The target is a DUF1330 domain-containing protein from bacteria.

Target sequence: MKAYWIALYKRIDSQENLKNYGAKVTGIIKSYGGKPLVRGGKFETLEGETYPRTVIWEFPNYEQAMKCHDSKEYQDGWAIARDTTERNLQIVEGFSTE

Starting minibinder sequence: GKKYSKEEVMDMLVNYYKKHSKRLGPIAEAFKELYKKTGGKFTKEEFKEKLLEEAKKKPEAEAEALKFAAKHPEKYKERFMESYKEFLKKYQ

Folding the sequences together gives this model.
């Protein structure tokens, strides 16, 4: 089953740090089979708290998404933006679309 | 002269992951305990056993992270060994 990496950004204090984080980790995420579905696209908050940026990656399965998140290379990249960013990050297993 | 002992640097590594990752914190603690007990000379199989042992003692969320790492003990051992080497370079 596919898995979905869903990041909801609550606060971004440094656009530069977030840009540098993204540049560092995009290849790493792809190397674990990640494919971008949403990367800060146009949005409207219809109910609840506003998140100014949403990022969704699709992974081949839950294990690959989790290995990516826990990898040294990903965590080193996240550290670039971690102290200037607040987000919720969740990895969620999908269900069959076949 | 070095600023921090090897044991102090290991504590810094564990505290870093406890602060910044709900998943990697418990795994880093298991790594430290086994490293301390064995002087850093343990196999991936010994690390797997340690991770599963700690999973039995932890609340469900931490236990799941420890069990996941136990499915991939070589990868997690290598990543923490590499992280520790970097911390030693930086702080020792």
């Amino acid at each position: 089953m596919k898995a979905y990496w869903i990041a909801l950004y609550k606060r971004i204090d440094s656009q530069e740090n977030l840009k540098n984080y993204g540049a560092k980790v995009t290849g790493i995420i792809k190397s674990y089979g990640g494919k971008p579905l949403v990367r800060g696209g146009k949005f409207e908050t219809l109910e609840g708290e506003t998140y100014p940026r949403t990022v969704i990656w699709e992974f081949p399965n839950y294990e690959q998404a989790m290995k990516c998140h826990d990898s040294k290379e990903y965590q080193d990249g996240w550290a670039i933006a971690r102290d200037t960013t607040e987000r919720n990050l969740q990895i969620v297993e999908g269900f069959s679309t076949e | 002269g070095k600023k921090y002992s090897k044991e102090e640097v290991m504590d810094m590594l564990v505290n870093y992951y406890k602060k910044h990752s709900k998943r990697l914190g418990p795994i880093a603690e298991a790594f430290k305990e086994l490293y301390k007990k064995t002087g850093g000379k343990f196999t991936k199989e010994e690390f797997k056993e340690k991770l599963l042992e700690e999973a039995k003692k932890k609340p469900e969320a931490e236990a799941e992270a420890l069990k996941f790492a136990a499915k991939h003990p070589e990868k997690y051992k290598e990543r923490f060994m590499e992280s520790y080497k970097e911390f030693l370079k930086k702080y020792q």

All structures and binding outcomes here are computational predictions, and none has been measured.

The first trial, Lys50Phe in the binder, is predicted to leave binding about the same. Position 50 lies in helix 3, where neither the charged lysine nor the aromatic phenylalanine keeps in contact with the target. The starting sequence remains the working design, the one on which trials are built and against which they are judged.

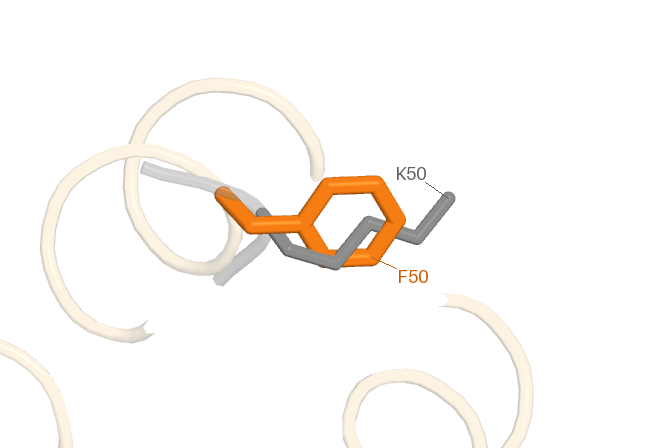
Lys50Phe is shown with the old side chain gray and the new one orange; target residues, blue in close-ups, are too distant to appear here. Each close-up shows one of several predicted models, with close polar atoms joined by dashes; the text goes by what most predictions agree on, which may be fewer bonds.

Arg79Trp, in helix 5, is predicted to diminish binding greatly. The arginine hydrogen-bonds to the backbone of target Asp70 and Ser71 and rests against target Lys72. With tryptophan, the binder cannot be placed on the target with confidence. The bulky, rigid ring may not fit so near the target's backbone, and arginine stays.

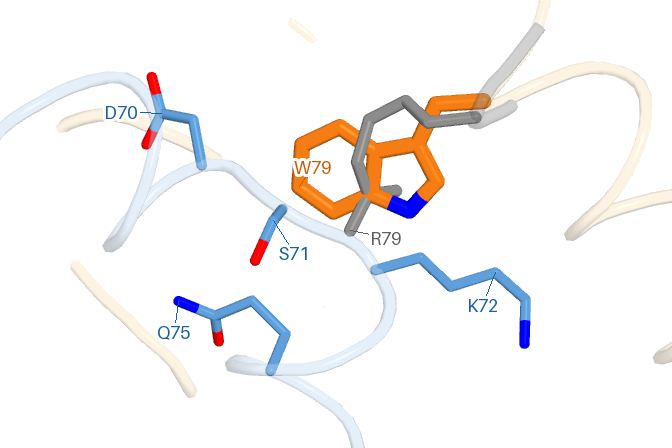
Arg79Trp is shown beside target Asp70, Ser71, Lys72 and Gln75.

Next comes His20Gln + Glu78Asp, which is predicted to boost binding. In helix 1, His20 touches and hydrogen-bonds to target Arg82. Glutamine still bonds to Arg82, but also bonds to the side chain and backbone of target Gln75 and lies against target Ala79. Its flexible amide, both a donor and an acceptor, seems well suited to bridging these polar groups.

Nearby, binder Tyr16 trades its bond to Arg82 for contact with Ala79, binder Lys19 meets Arg82, and binder Arg23 reaches target His69. Binder Lys75 loses its hydrogen bond to target Tyr32. Position 78, in helix 5, has no lasting target contact before or after, so Gln20 is the likelier contributor, though this trial cannot separate them. Both substitutions enter the working design.

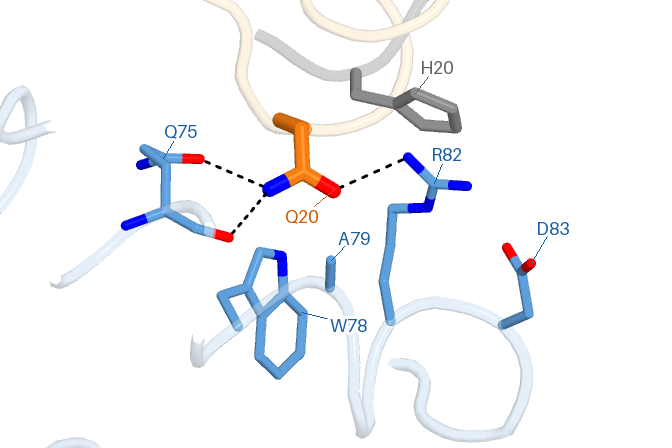
His20Gln appears with target Gln75, Trp78, Ala79, Arg82 and Asp83.

Tyr16Glu + Tyr76His is predicted to diminish binding sharply. In the working design, Tyr16 of helix 1 covers target Ala79, while Tyr76 of helix 5 leans on target Asp70 and hydrogen-bonds to it. The variant has no reliable placement. Histidine may be too short to reach Asp70, or glutamate a poor partner for a nonpolar alanine. Both tyrosines are retained.

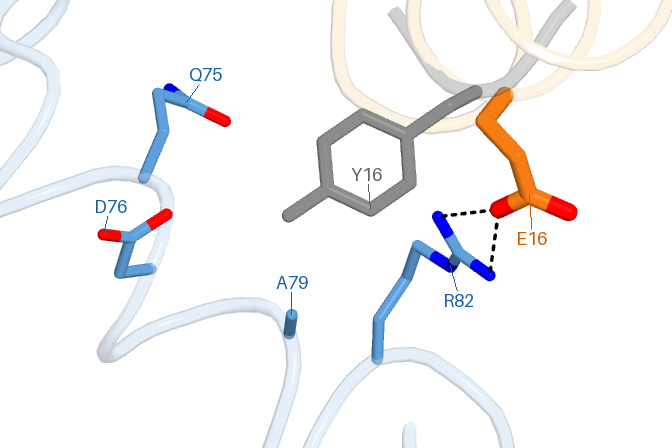
Tyr16Glu is drawn with target Gln75, Asp76, Ala79 and Arg82.

Shortening the binder's amide with Gln20Asn is predicted to diminish binding. Asparagine preserves the hydrogen bonds to target Gln75 and Arg82, but leaves target Ala79 for target Trp78, with which it also forms a backbone hydrogen bond. Binder Tyr16 gains a bond to target Asp76. These contacts do not readily explain the decline, although glutamine's extra methylene may allow better geometry. Gln20 stays.

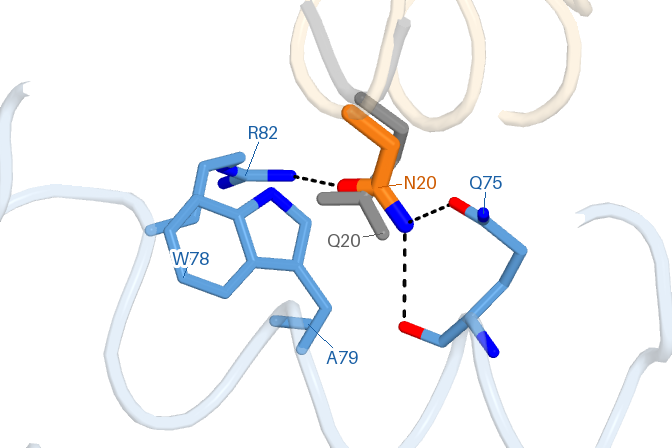
Gln20Asn is shown among target Gln75, Trp78, Ala79 and Arg82.

In helix 2, Leu24Ile is predicted to diminish binding. Leucine sits against target Asp70 and Gln75. Isoleucine touches both and adds target His69, while binder Tyr16 again bonds to target Asp76. No lost contact accounts for the result. Isoleucine branches closer to the backbone and generally suits helices less well, which may matter here. The working design keeps leucine.

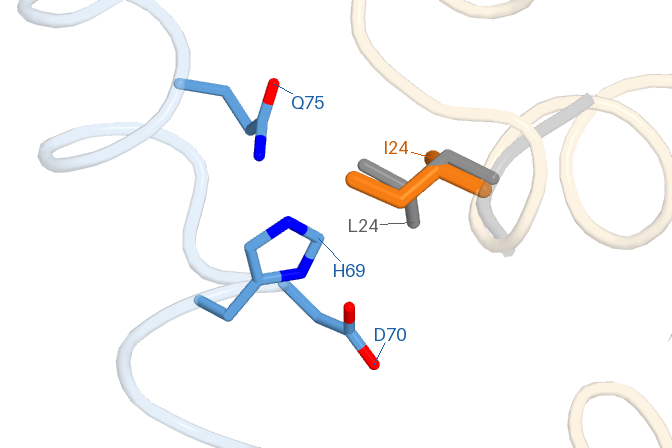
Leu24Ile appears alongside target His69, Asp70 and Gln75.

Ser83Glu is predicted to diminish binding by a wide margin. This helix 5 serine only grazes target Lys72, and glutamate makes fuller contact with it. The opposite charges look attractive, but other contacts disappear: binder His72 leaves target Lys67, binder Arg79 loses its bond to the backbone of target Ser71, and binder Glu82 leaves target Lys72. The new side chain may unsettle its neighbors, and it is not kept.

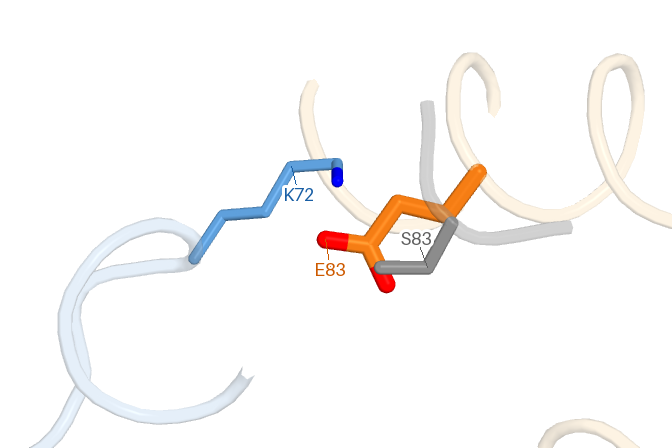
Ser83Glu is shown next to target Lys72.

Together, Tyr17Phe + Tyr76Arg are predicted to diminish binding severely. Binder Tyr17, in helix 1, only brushes target Gln75, whereas binder Tyr76 hydrogen-bonds to target Asp70. Arginine could in principle pair with that aspartate, but no dependable bound arrangement emerges. Losing Tyr76 is a plausible cause, although the hydroxyl removed at position 17 could also matter. Neither substitution is adopted.

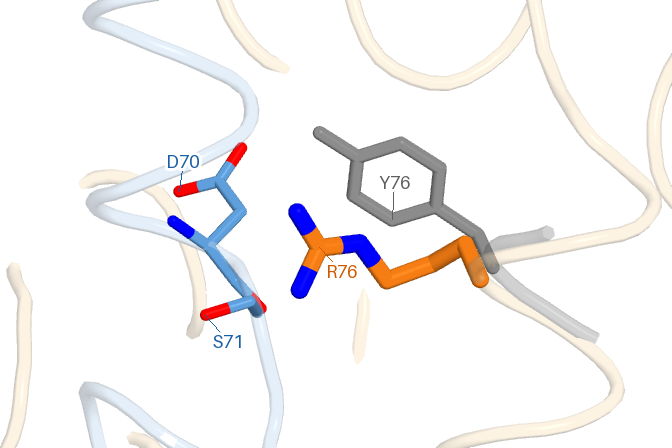
Tyr76Arg is shown near target Asp70 and Ser71, with the variant overlaid on the earlier design's pose.

The helix 5 pair Lys75Leu + Ser83Tyr is predicted to diminish binding. Both original residues make only glancing contact with the target. Leucine now lies on target Lys67, and tyrosine lies on target Lys72 and hydrogen-bonds to target Asp76. Binder Glu86 also escapes the like charge of Asp76. However, binder Tyr16 leaves target Ala79, and binder Arg79 loses its bond to the backbone of target Ser71. The losses may outweigh the gains, and the pair is set aside.

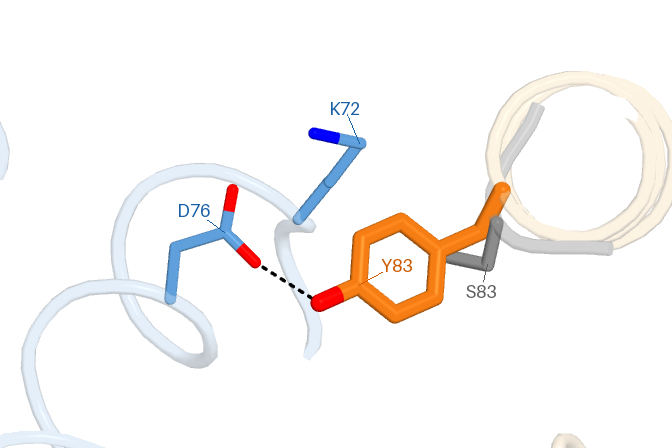
Ser83Tyr is drawn with target Lys72 and Asp76.

Phe68Leu, in helix 4, is predicted to diminish binding greatly. The phenylalanine ring spreads across target Glu63, Met66 and Lys67, whereas leucine holds no lasting contact. Binder Tyr16, Leu24 and His72 also lose their packing against target Ala79, Asp70 and Lys67, respectively. Being hydrophobic is apparently not enough here: the ring's breadth and reach may help seat the whole binder. Phe68 remains.

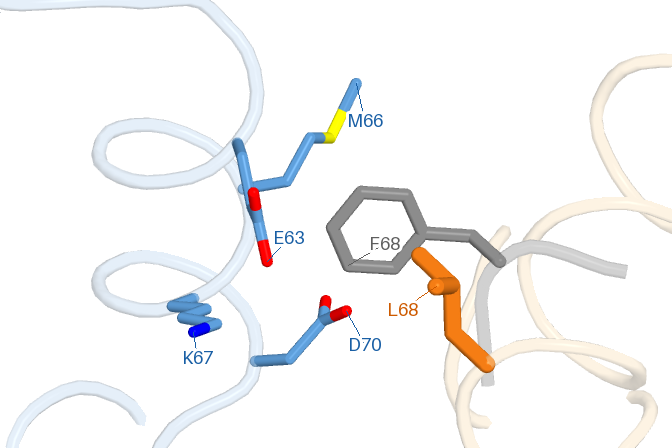
Phe68Leu appears with target Glu63, Met66, Lys67 and Asp70.

The single substitution Lys75Met is predicted to boost binding. The binder's lysine scarcely reaches target Tyr32, while methionine settles against target Lys67 and Asp70. A flexible, uncharged chain can cover the hydrocarbon part of Lys67 without bringing another positive charge near it. That benefit seems to outweigh a new approach of like charges between binder Glu82 and target Glu73. Met75 joins the working design.

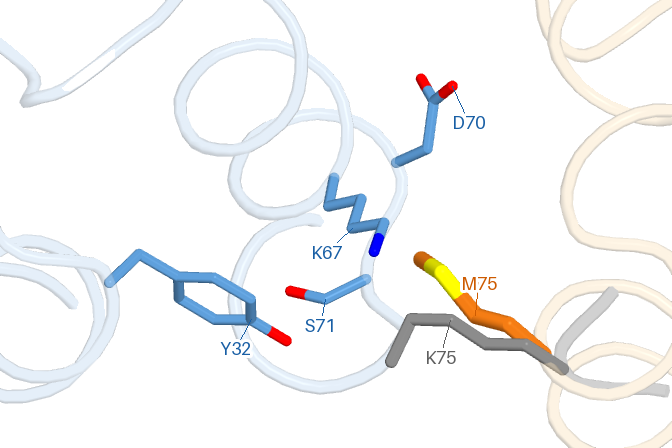
Lys75Met is shown with target Tyr32, Lys67, Asp70 and Ser71.

Gln20Ile + Tyr76Trp is predicted to diminish binding steeply. Isoleucine cannot make glutamine's side-chain hydrogen bonds to target Gln75 and Arg82, and tryptophan is bulkier than tyrosine and has no hydroxyl to offer target Asp70. The modelled complex is too uncertain to show new contacts, and either change could be responsible. The working design is unchanged.

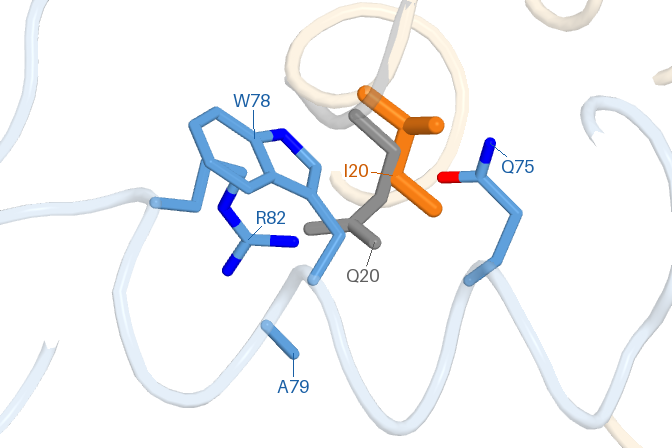
Gln20Ile is drawn beside target Gln75, Trp78, Ala79 and Arg82.

Restoring two starting residues with Gln20His + Met75Lys is predicted to diminish binding greatly. Histidine engages only target Arg82, giving up target Gln75 and Ala79. Lysine touches target Lys67 and regains its bond to target Tyr32, but lacks methionine's contact with target Asp70. Binder Tyr16, Lys19 and Arg23 return to their starting contacts too. Since binder Asp78 is still present, it appears insufficient by itself to explain the earlier gains. Gln20 and Met75 stay.

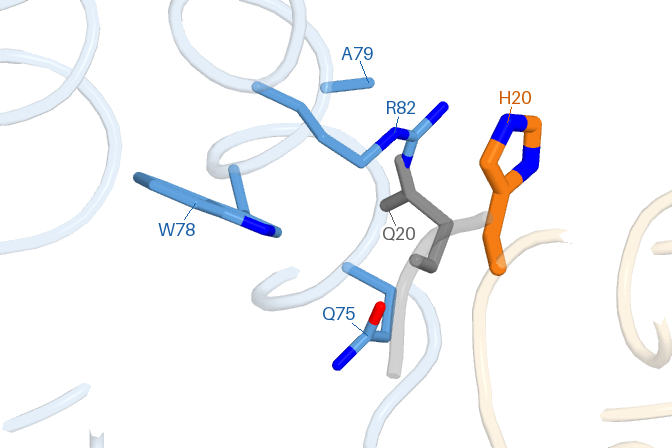
Gln20His appears among target Gln75, Trp78, Ala79 and Arg82.

With Lys19Leu, in helix 1, predicted binding hardly changes. The lysine lies against target Arg82 despite their shared positive charge. Leucine keeps that contact and removes the charge, so the repulsion probably costs little. Lys19 is retained.

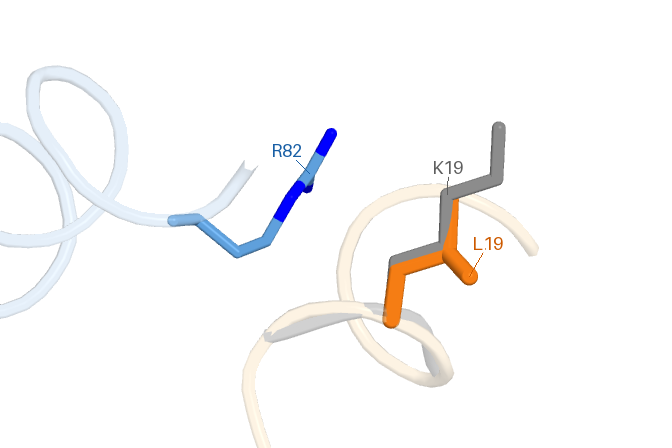
Lys19Leu is shown beside target Arg82.

Tyr16Gln + Ser83Met is predicted to diminish binding sharply. The first substitution removes the ring that covers target Ala79, and the second puts a longer chain where serine just skims target Lys72. No trustworthy binding position is found. Lost aromatic packing and crowding at position 83 are both possible causes, and neither change is carried forward.

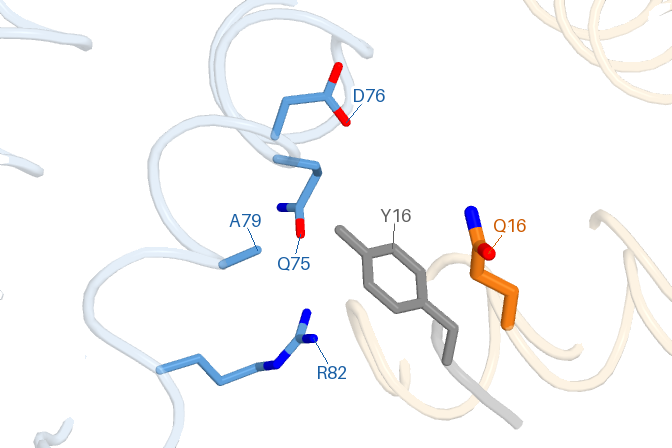
Tyr16Gln is drawn with target Gln75, Asp76, Ala79 and Arg82.

Back in helix 5, Arg79His is predicted to boost binding. Histidine gives up arginine's bond to the backbone of target Ser71, but keeps the bond to the backbone of target Asp70 and the contact with target Lys72, and adds packing against target Gln75. Binder Glu82 also no longer sits near the like charge of target Glu73. A compact polar ring may fit where tryptophan's larger one does not, while placing less positive charge beside Lys72 than arginine does. His79 enters the working design.

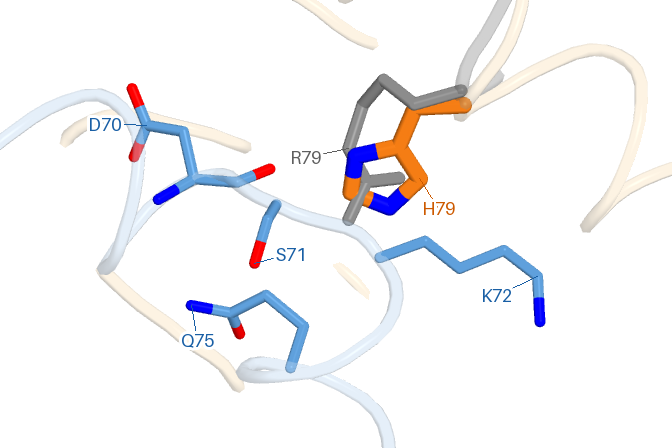
Arg79His appears with target Asp70, Ser71, Lys72 and Gln75.

Lys19Gly is predicted to have little effect on binding. Removing the side chain ends both its packing against target Arg82 and the repulsion between them, while binder Gly19 and Tyr16 form backbone hydrogen bonds with that arginine. As with leucine, the result suggests that this side chain contributes little overall. Lysine stays.

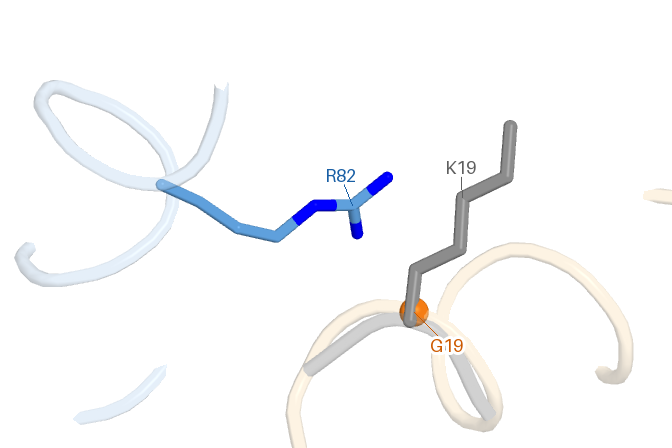
Lys19Gly is shown next to target Arg82.

The best design overall carries His20Gln + Lys75Met + Glu78Asp + Arg79His, a combination predicted to boost binding greatly over the start, with a confidently modelled interface.

Final sequence: GKKYSKEEVMDMLVNYYKKQSKRLGPIAEAFKELYKKTGGKFTKEEFKEKLLEEAKKKPEAEAEALKFAAKHPEMYKDHFMESYKEFLKKYQ

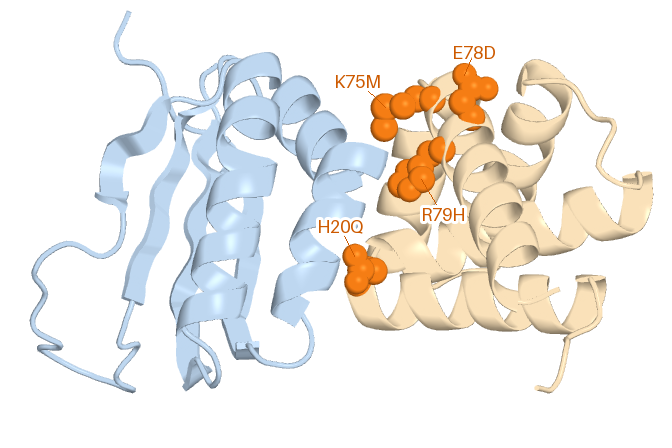
The whole final complex shows the target in pale blue and the binder in pale orange, with side chains that differ from the start as orange spheres.

The predictions favor a binder that covers the target's largely helical surface from Glu63 to Arg82. At one end, they favor a broad aromatic ring at binder position 68, lying across target Glu63, Met66 and Lys67, with binder His72 alongside and a flexible, uncharged methionine at 75. In the middle, target Asp70 takes a salt bridge from binder Arg23, a hydrogen bond from binder Tyr76 and packing from binder Leu24. A compact hydrogen-bonding histidine suits position 79, while binder Glu82 and Glu86 meet target Lys72. At the other end, glutamine at binder position 20 links target Gln75 and Arg82, and binder Tyr16 covers target Ala79. The roles of binder Arg23, His72, Glu82 and Glu86 rest on modelled contacts alone, and Tyr16 and Tyr76 are replaced only in pairs.

The predictions disfavor leucine at binder position 68, tryptophan at 79, isoleucine at 24 and a shorter amide at 20. Every variant that enlarges binder Ser83 or replaces Tyr16 or Tyr76 also fares worse, whereas the changes tried at 19 and 50 make little difference. A new contact is not always a gain, so each substitution is best judged together with what happens to the rest of the modelled interface.